Shaping a nanobody against a phosphopantetheinyl transferase

The starting design was a 125-residue nanobody that lay across helices and strands of the phosphopantetheinyl transferase (holo-ACP synthase) of Desulfosalsimonas propionicica. All structures and binding changes described here were computed, with none measured in the laboratory.

Target sequence: MPAVGNDVVDLWADGACGKSRDKRFVCRVLTASEQNRLAESQNPDACLWAMWAAKEAAYKAVSRIFPDISAWPGRYETVFDQAGPARQCAGTVSTPQGAVRMHLDWDENRVHCLGLIGSAGLWQDVTADVLEPAVDVHPEIQPSAKQLSAAARTAAAAAIALHTGLPHALVKIERSRVCQRSAPPVVQINGIEEKIPVSLSHHGRFAAFAFLAPLQAQFAAMCS

Starting nanobody, numbered sequentially rather than by an antibody scheme: QVQLVETGGGLVQTGGSLRLSCKASGRSISTDIMGWFRQAPGKERDFVAKILAGGGSTTYADSVKGRFTISRDNASNMVYLLMNNLKPEDTAVYYCAALARLRGAGGIFFSRFYWGQGTQVTVSS

The two are predicted to dock like this:
Amino acid sequence: MPAVGNDVVDLWADGACGKSRDKRFVCRVLTASEQNRLAESQNPDACLWAMWAAKEAAYKAVSRIFPDISAWPGRYETVFDQAGPARQCAGTVSTPQGAVRMHLDWDENRVHCLGLIGSAGLWQDVTADVLEPAVDVHPEIQPSAKQLSAAARTAAAAAIALHTGLPHALVKIERSRVCQRSAPPVVQINGIEEKIPVSLSHHGRFAAFAFLAPLQAQFAAMCS
Amino acid sequence: QVQLVETGGGLVQTGGSLRLSCKASGRSISTDIMGWFRQAPGKERDFVAKILAGGGSTTYADSVKGRFTISRDNASNMVYLLMNNLKPEDTAVYYCAALARLRGAGGIFFSRFYWGQGTQVTVSS
Repeated sequence: MPAVGNDVVDLWADGACGKSRDKRFVCRVLTASEQNRLAESQNPDACLWAMWAAKEAAYKAVSRIFPDISAWPGRYETVFDQAGPARQCAGTVSTPQGAVRMHLDWDENRVHCLGLIGSAGLWQDVTADVLEPAVDVHPEIQPSAKQLSAAARTAAAAAIALHTGLPHALVKIERSRVCQRSAPPVVQINGIEEKIPVSLSHHGRFAAFAFLAPLQAQFAAMCS
Repeated sequence: QVQLVETGGGLVQTGGSLRLSCKASGRSISTDIMGWFRQAPGKERDFVAKILAGGGSTTYADSVKGRFTISRDNASNMVYLLMNNLKPEDTAVYYCAALARLRGAGGIFFSRFYWGQGTQVTVSS
């Protein structure tokens, strides 16, 4: 059963800058191997938050399949070992329920990690983006959590609509209201829940999404 | 850093025509799925049209089918939307959009979604 997760971290949000020097936090969330990687990093904050984003993305993906899986960061271990174009890296996260494939990208302001459960070929069916929603009339005011969540849902729904050719108004990304807790997001088309894995994230100034839907036939026709 | 910039919007009377243009920069669109969305006042952005890269297969929203034509010119890195027989309900900000297949780390490919800042179309009665 394929699944997707994503997580974005604003490196300059409250509580993010300087957090790599918080030894209690580091010991609680990183494995010994990851602590060694942090100690050797030339940019410890970005390194910390990259590993955090990877664990969060992995958890979001694996918890869709295994809802009772532990969320404790110490049960997750990151390996980023496949270098890519500038400011990109690939790898895996070990979880209690197996490994999750990872893709990390970053700049000076944020890190973003994608998680994929399934064959490596399924990366071609992943669509993702990181947004910095503008508050056009108030550039010094950061967006609220509600505004960021809405931006992520709107962009993900638009990408699905472009992908499918369906009216955007029919594409909704909703959370269940069972048990007062937010369930993971689901895609609905014309009120019917679809089997399109979707993941939403927001932090600080940024919102992000990822979804897994077949694009291979369209791109294969273009590339052949 | 891909940018999509829309032009060609404006005020037009019912029954009139406009052609919107979308200039892409920062990458070639020759392998991308391109499209148009619109956002009427007080409404969410809505799908209008898409065009595939290869054979140029097109898909349209029911509300614009037969009136609007999407096309692309890969040599100039442009996408167009020809809008005929315009109606007041076509009044909206129109956004160009792309689904781009990008190379990531580890030799993987995934898609990224982009859209532009939009251009206003106003159809008067």

Nanobody framework residues F37, F47 and W115, together with L99 and F113 of the CDR3 loop, covered a target helix around A158, A161 and L162. Nearby, nanobody K50 and D46 hydrogen-bonded to the target backbone, and E44 formed a salt bridge with target K172. Within CDR3, the backbone of F109 and S111 paired with that of target Q124, V126 and A128, while A105 rested on the target strand from Q88 to A90. Each candidate was made from the best design so far, called the parent, and compared with it.

The first candidate, D32Y+G106I+F110I, was disfavored by the calculation. Nanobody F110 had packed against target H103, L114 and V126, whereas isoleucine here kept only H103. The new I106 settled on target C89 and A90, which nanobody A105 lost, and position 32 made no steady contact. Crowding within the loop may have contributed, but the mutations could not be judged separately.

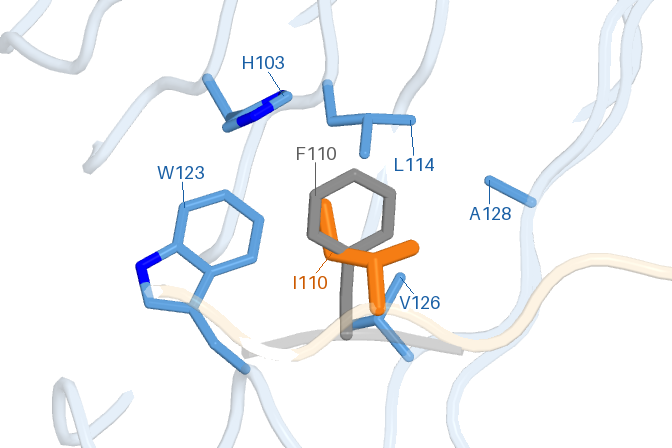
F110I is shown near target H103, L114 and V126, with the old side chain gray, the new one orange and target residues blue. In every panel, a dashed line is a polar contact in that particular model; the text counts only contacts that most of the models share.

With L52P+L99Y+R103V, predicted affinity was far lower. Tyrosine at nanobody position 99 formed hydrogen bonds to target T127 and H163 but gave up the leucine's packing on L162. Contacts at positions 52 and 103 were unchanged. The larger ring may have fitted poorly against the helix, although proline could also have strained CDR2.

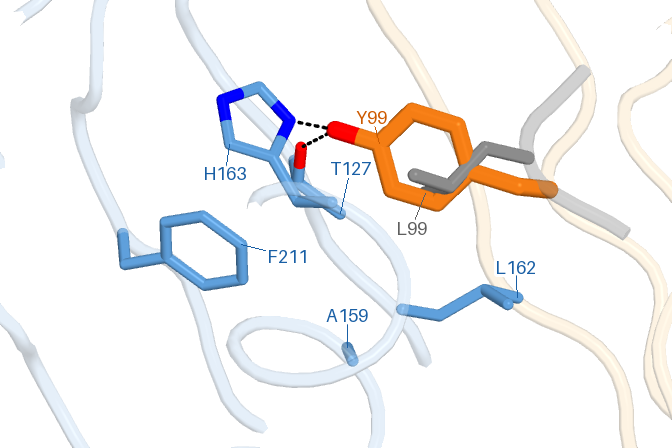
L99Y is shown with target T127, L162 and H163.

The calculation favored S28T+S111W, which became the parent. Nanobody W111 kept the serine's backbone bonds to target V126 and A128 and its packing on T127, and added contact with L215 and a hydrogen bond to the backbone of Q124. Tryptophan offers both a broad nonpolar face and a hydrogen-bond donor. Since position 28 had no steady contact, W111 was the likelier source of the gain.

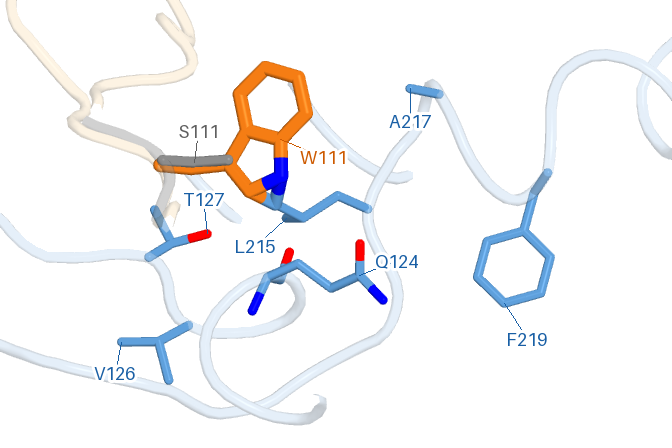
S111W is shown with target Q124, V126, T127 and L215.

Next came A105P+W111S, and predicted affinity fell. Restoring serine removed the tryptophan's contacts with target Q124 and L215, a plausible cost. Nanobody P105 packed on target Q88, C89 and H103, without the alanine's contact with A90 or its backbone bond to H103. The proline's own effect could not be separated from the reversal.

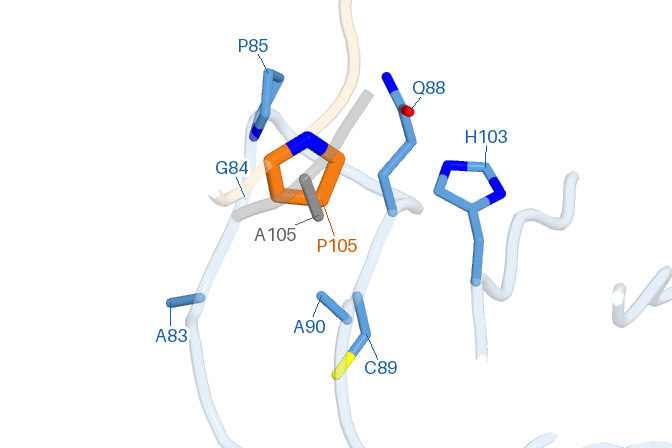
A105P is shown with target Q88, C89, A90 and H103.

The single mutation L99W was strongly disfavored. Tryptophan touched target L162 and H163 just as leucine had, but its neighbors suffered: nanobody I33 lost target L162, F37 lost H168, and K50 lost its bond to the H163 backbone. This suggested that the bulky ring pushed the surrounding interface apart.

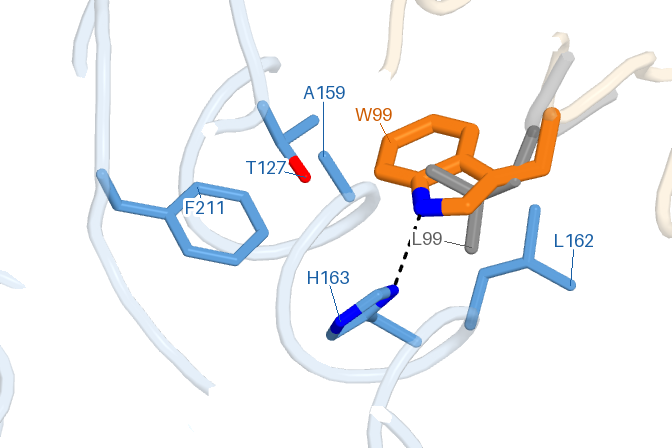
L99W is shown with target A159, L162 and H163.

A97M+A98G+G104A gave a much lower predicted affinity. Nanobody M97 and A104 gained packing on target A158 and H103, respectively, where their predecessors had hardly reached the target. Meanwhile nanobody A105 lost target A90 and shifted its backbone bond from H103 to Q88. Removing one glycine and adding another may have changed the shape CDR3 preferred, outweighing the new contacts.

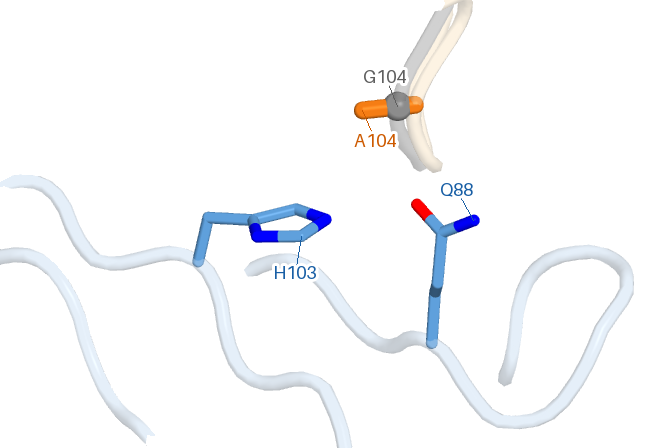
G104A is shown with target Q88 and H103.

For L52I+A100G+A105P, predicted affinity was higher, and all three mutations were carried forward. Nanobody P105 lacked the alanine's bond to target H103 but kept Q88, C89 and A90 and spread onto Q82, A83 and G84. Nanobody R101 and R103 gained hydrogen bonds to target Q124 and Q88, respectively, while I52 and G100 made no steady contact. The proline ring probably seated the loop well in this setting, which differed from the earlier proline candidate at positions 52, 100 and 111.

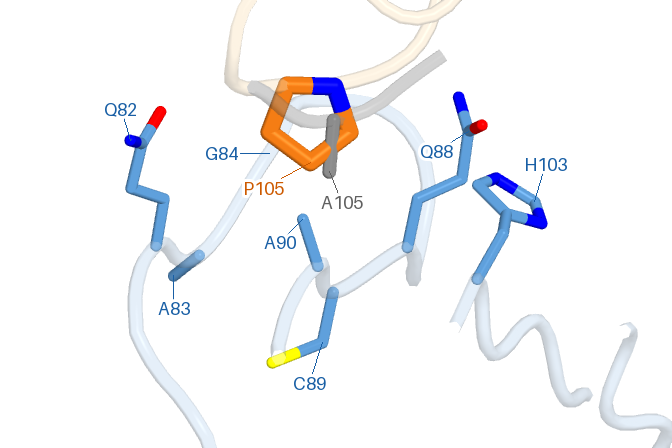
A105P is shown with target Q82, A83, G84 and Q88 to A90.

P105L, made alone, sharply lowered predicted affinity. Leucine retained target G84, Q88 and C89 but lost Q82, A83 and A90. The recently gained bonds from nanobody R101 and R103 vanished, as did the packing of I108 on target H103. Proline's compact shape and restricted backbone thus seemed to matter more than nonpolar bulk.

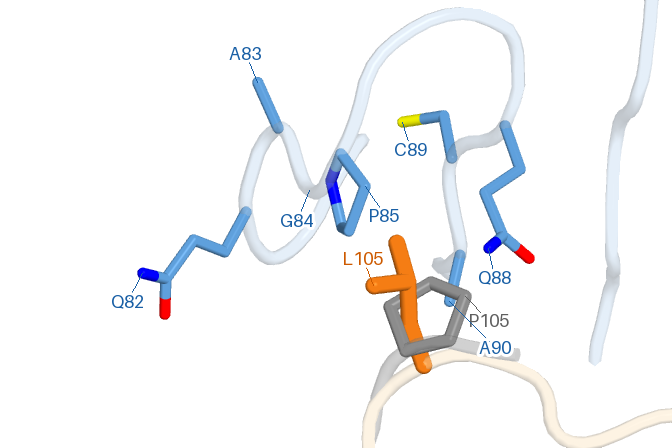
P105L is shown with target Q82 to P85 and Q88 to A90.

The candidate F110Y+W111D+F113R was heavily disfavored, and the calculation could not place it reliably on the target. In the parent, these aromatic residues had covered target residues including L114, V126, T127 and L162. Putting charges against that largely nonpolar surface was probably costly, though no new contacts could be examined.

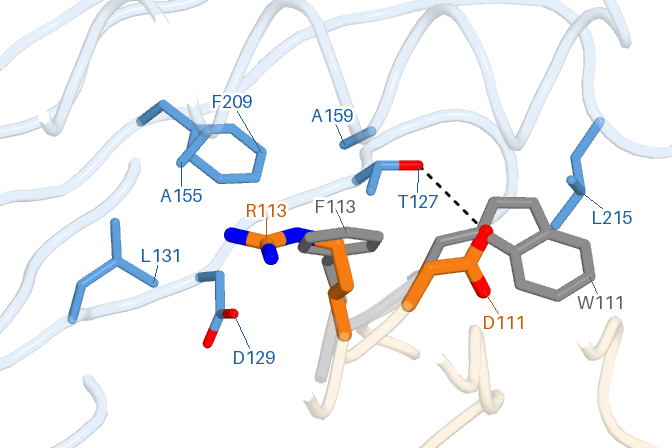
F113R and W111D are shown with target T127, D129, A159 and L215.

I52G raised predicted affinity and gave the next parent. Neither isoleucine nor glycine at this CDR2 position touched the target steadily. Elsewhere, nanobody I33 and W111 gained packing on target Q216, and F47 on A161. The benefit appeared indirect, perhaps because removing the side chain let neighboring surfaces settle closer.

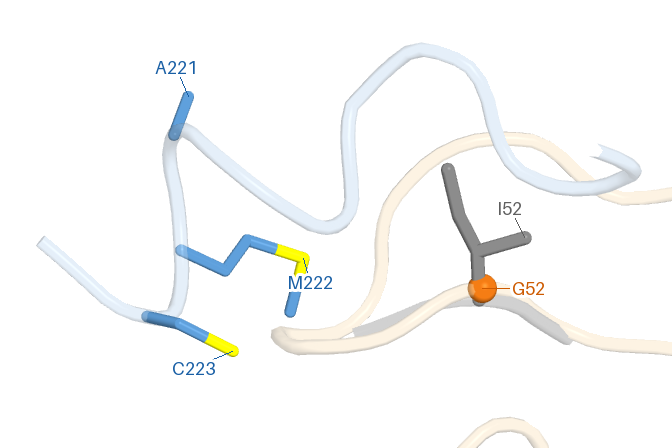
I52G is shown with target A221, M222 and C223.

The pair L99A+F110Y was disfavored by a wide margin. Nanobody A99 only grazed target L162 and H163, where leucine had packed, and the contacts with target Q216 disappeared. Y110 kept the phenylalanine's partners and added target W123. A gap at position 99 was the simplest explanation, although burying the tyrosine hydroxyl might also have carried a cost.

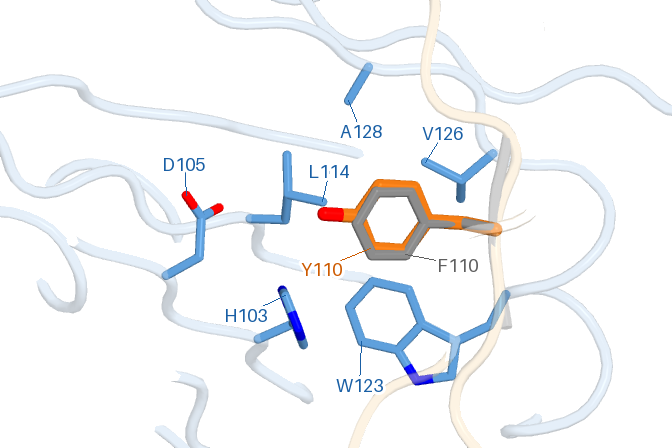
F110Y is shown with target H103, L114, W123 and V126.

With L99F+P105D+F113M, predicted affinity dropped steeply, and no dependable binding arrangement emerged. The mutations altered both CDR3 residues that had packed on target L162 and put a charge in place of the proline that had lain between target Q82 and A90. Any of these could have been responsible.

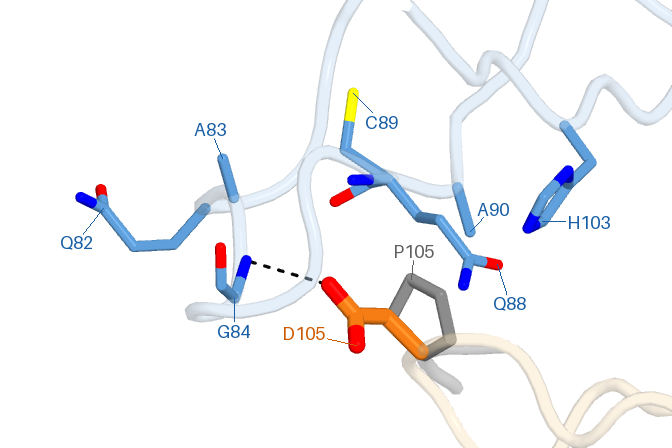
P105D is shown with target Q82, A83, Q88 and A90.

I33L+L99I+L102F had a lower predicted affinity than the parent. Nanobody I99 kept target L162 and H163 and added A159, and F102 packed on Q88. However, nanobody L33 lost target Q216, W111 exchanged H163 and Q216 for L215, and F47 lost A161. Even changes of branching may have disturbed the close fit around the helix.

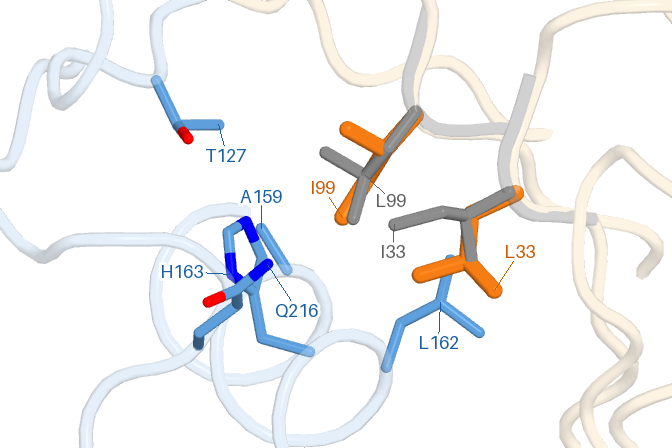
L99I and I33L are shown with target A159, L162, H163 and Q216.

The combination A53P+A97G+F110R was strongly disfavored by the calculation. Nanobody R110 formed a salt bridge with target D105 and stayed on L114, but gave up the phenylalanine's packing on H103, V126 and A128. Positions 53 and 97 had little or no target contact before or after, although several framework contacts rearranged. The new charge pair probably could not repay the lost packing, and the proline and glycine may have added to the cost.

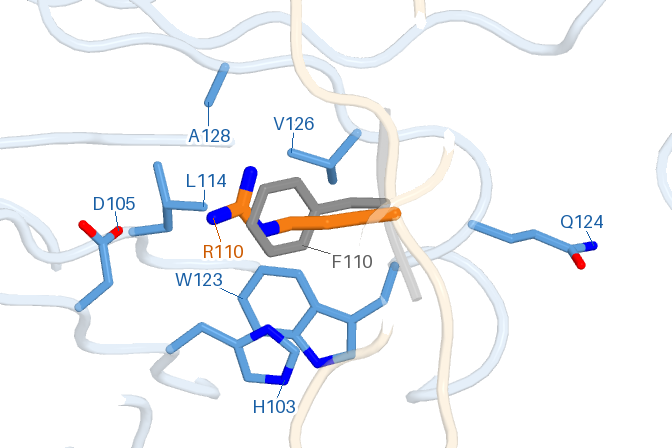
F110R is shown with target H103, D105, L114, V126 and A128.

L99Y+R103M+F109L lowered predicted affinity. Nanobody Y99 again hydrogen-bonded to target T127 and H163, this time keeping L162, but the nanobody shifted and its F37 left target A158 and A161. Nanobody M103 lost the backbone bond to target Q88, whereas L109 preserved the one to Q124. The shift was consistent with limited room at position 99.

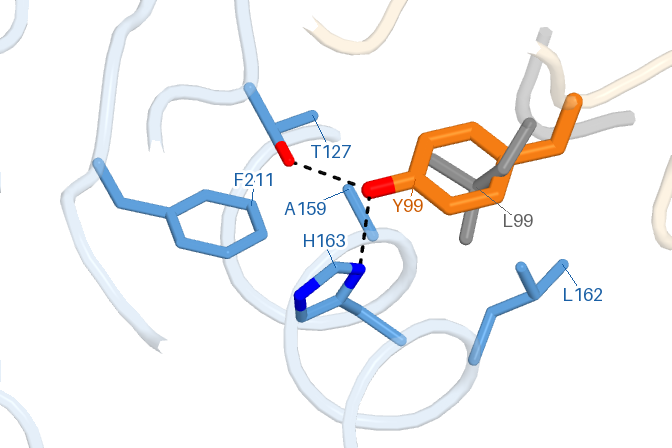
L99Y is shown with target T127, A159, L162 and H163.

For F109M+F110I, predicted affinity was essentially unchanged, and the parent was kept. Nanobody M109 retained the backbone bond to target Q124, which does not require a particular side chain. Nanobody I110 held target H103, L114 and V126 and traded A128 for W123, while F113 lost its backbone bond to target A128. Isoleucine packed more fully here than in the first candidate, suggesting that position 110 could do without an aromatic ring in suitable surroundings.

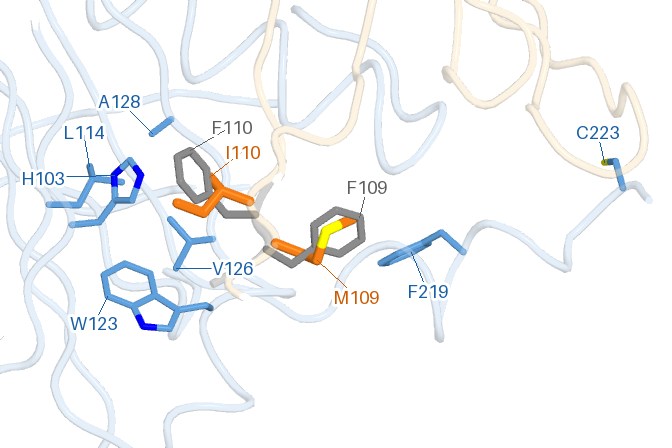
F110I and F109M are shown with target H103, L114, W123, V126 and F219.

With L99I+F113I, predicted affinity was much lower. Nanobody I99 touched target L162 and H163 as leucine had. Nanobody I113 packed on target D129 and A159, but lost the phenylalanine's contacts with A158 and L162 and its backbone bond to A128. The shorter, branched side chain probably could not cover the helix, although the mutation at position 99 may have shared the blame.

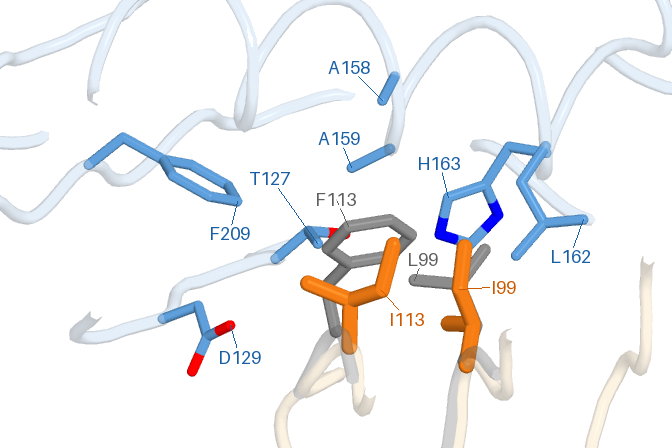
F113I and L99I are shown with target D129, A158, A159, L162 and H163.

The best design overall was the parent produced by I52G. It differed from the start by S28T+L52G+A100G+A105P+S111W, its interface was modelled with confidence, and its predicted affinity was far higher.

Final nanobody: QVQLVETGGGLVQTGGSLRLSCKASGRTISTDIMGWFRQAPGKERDFVAKIGAGGGSTTYADSVKGRFTISRDNASNMVYLLMNNLKPEDTAVYYCAALGRLRGPGGIFFWRFYWGQGTQVTVSS

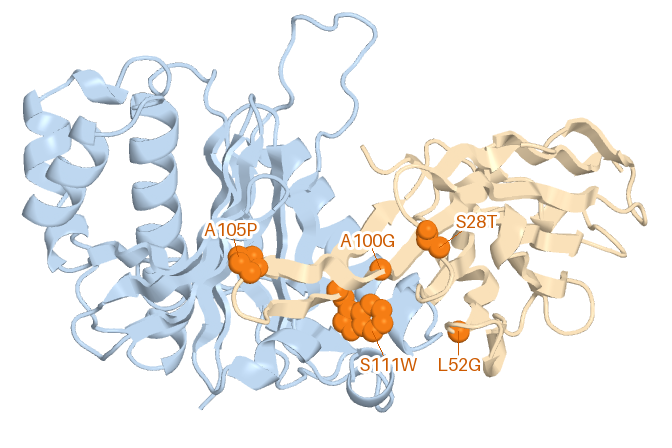
The whole final complex is shown with the target pale blue, the nanobody pale orange and the side chains that differ from the start as orange spheres.

Taken together, the predictions favored a binder that covered the target helix from A158 to H163 with closely fitting nonpolar side chains. Nanobody L99 and F113 did this alongside framework F37, F47 and W115, with E44, D46 and K50 supplying polar contacts, though none of those supporting residues was varied. Every candidate that replaced L99 or F113 was disfavored, mostly with other mutations present. Along the target strand from Q124 to A128, the favored pattern was backbone pairing from nanobody positions 109, 111 and 113, with a sizeable nonpolar residue at 110 and tryptophan at 111. The calculation also preferred proline at nanobody position 105, accompanied by G100, against target Q82 to A90, and glycine at position 52. It argued against enlarging or shrinking position 99, putting leucine at 105, or introducing charges at 105, 110, 111 or 113, even where a new hydrogen bond or salt bridge could form.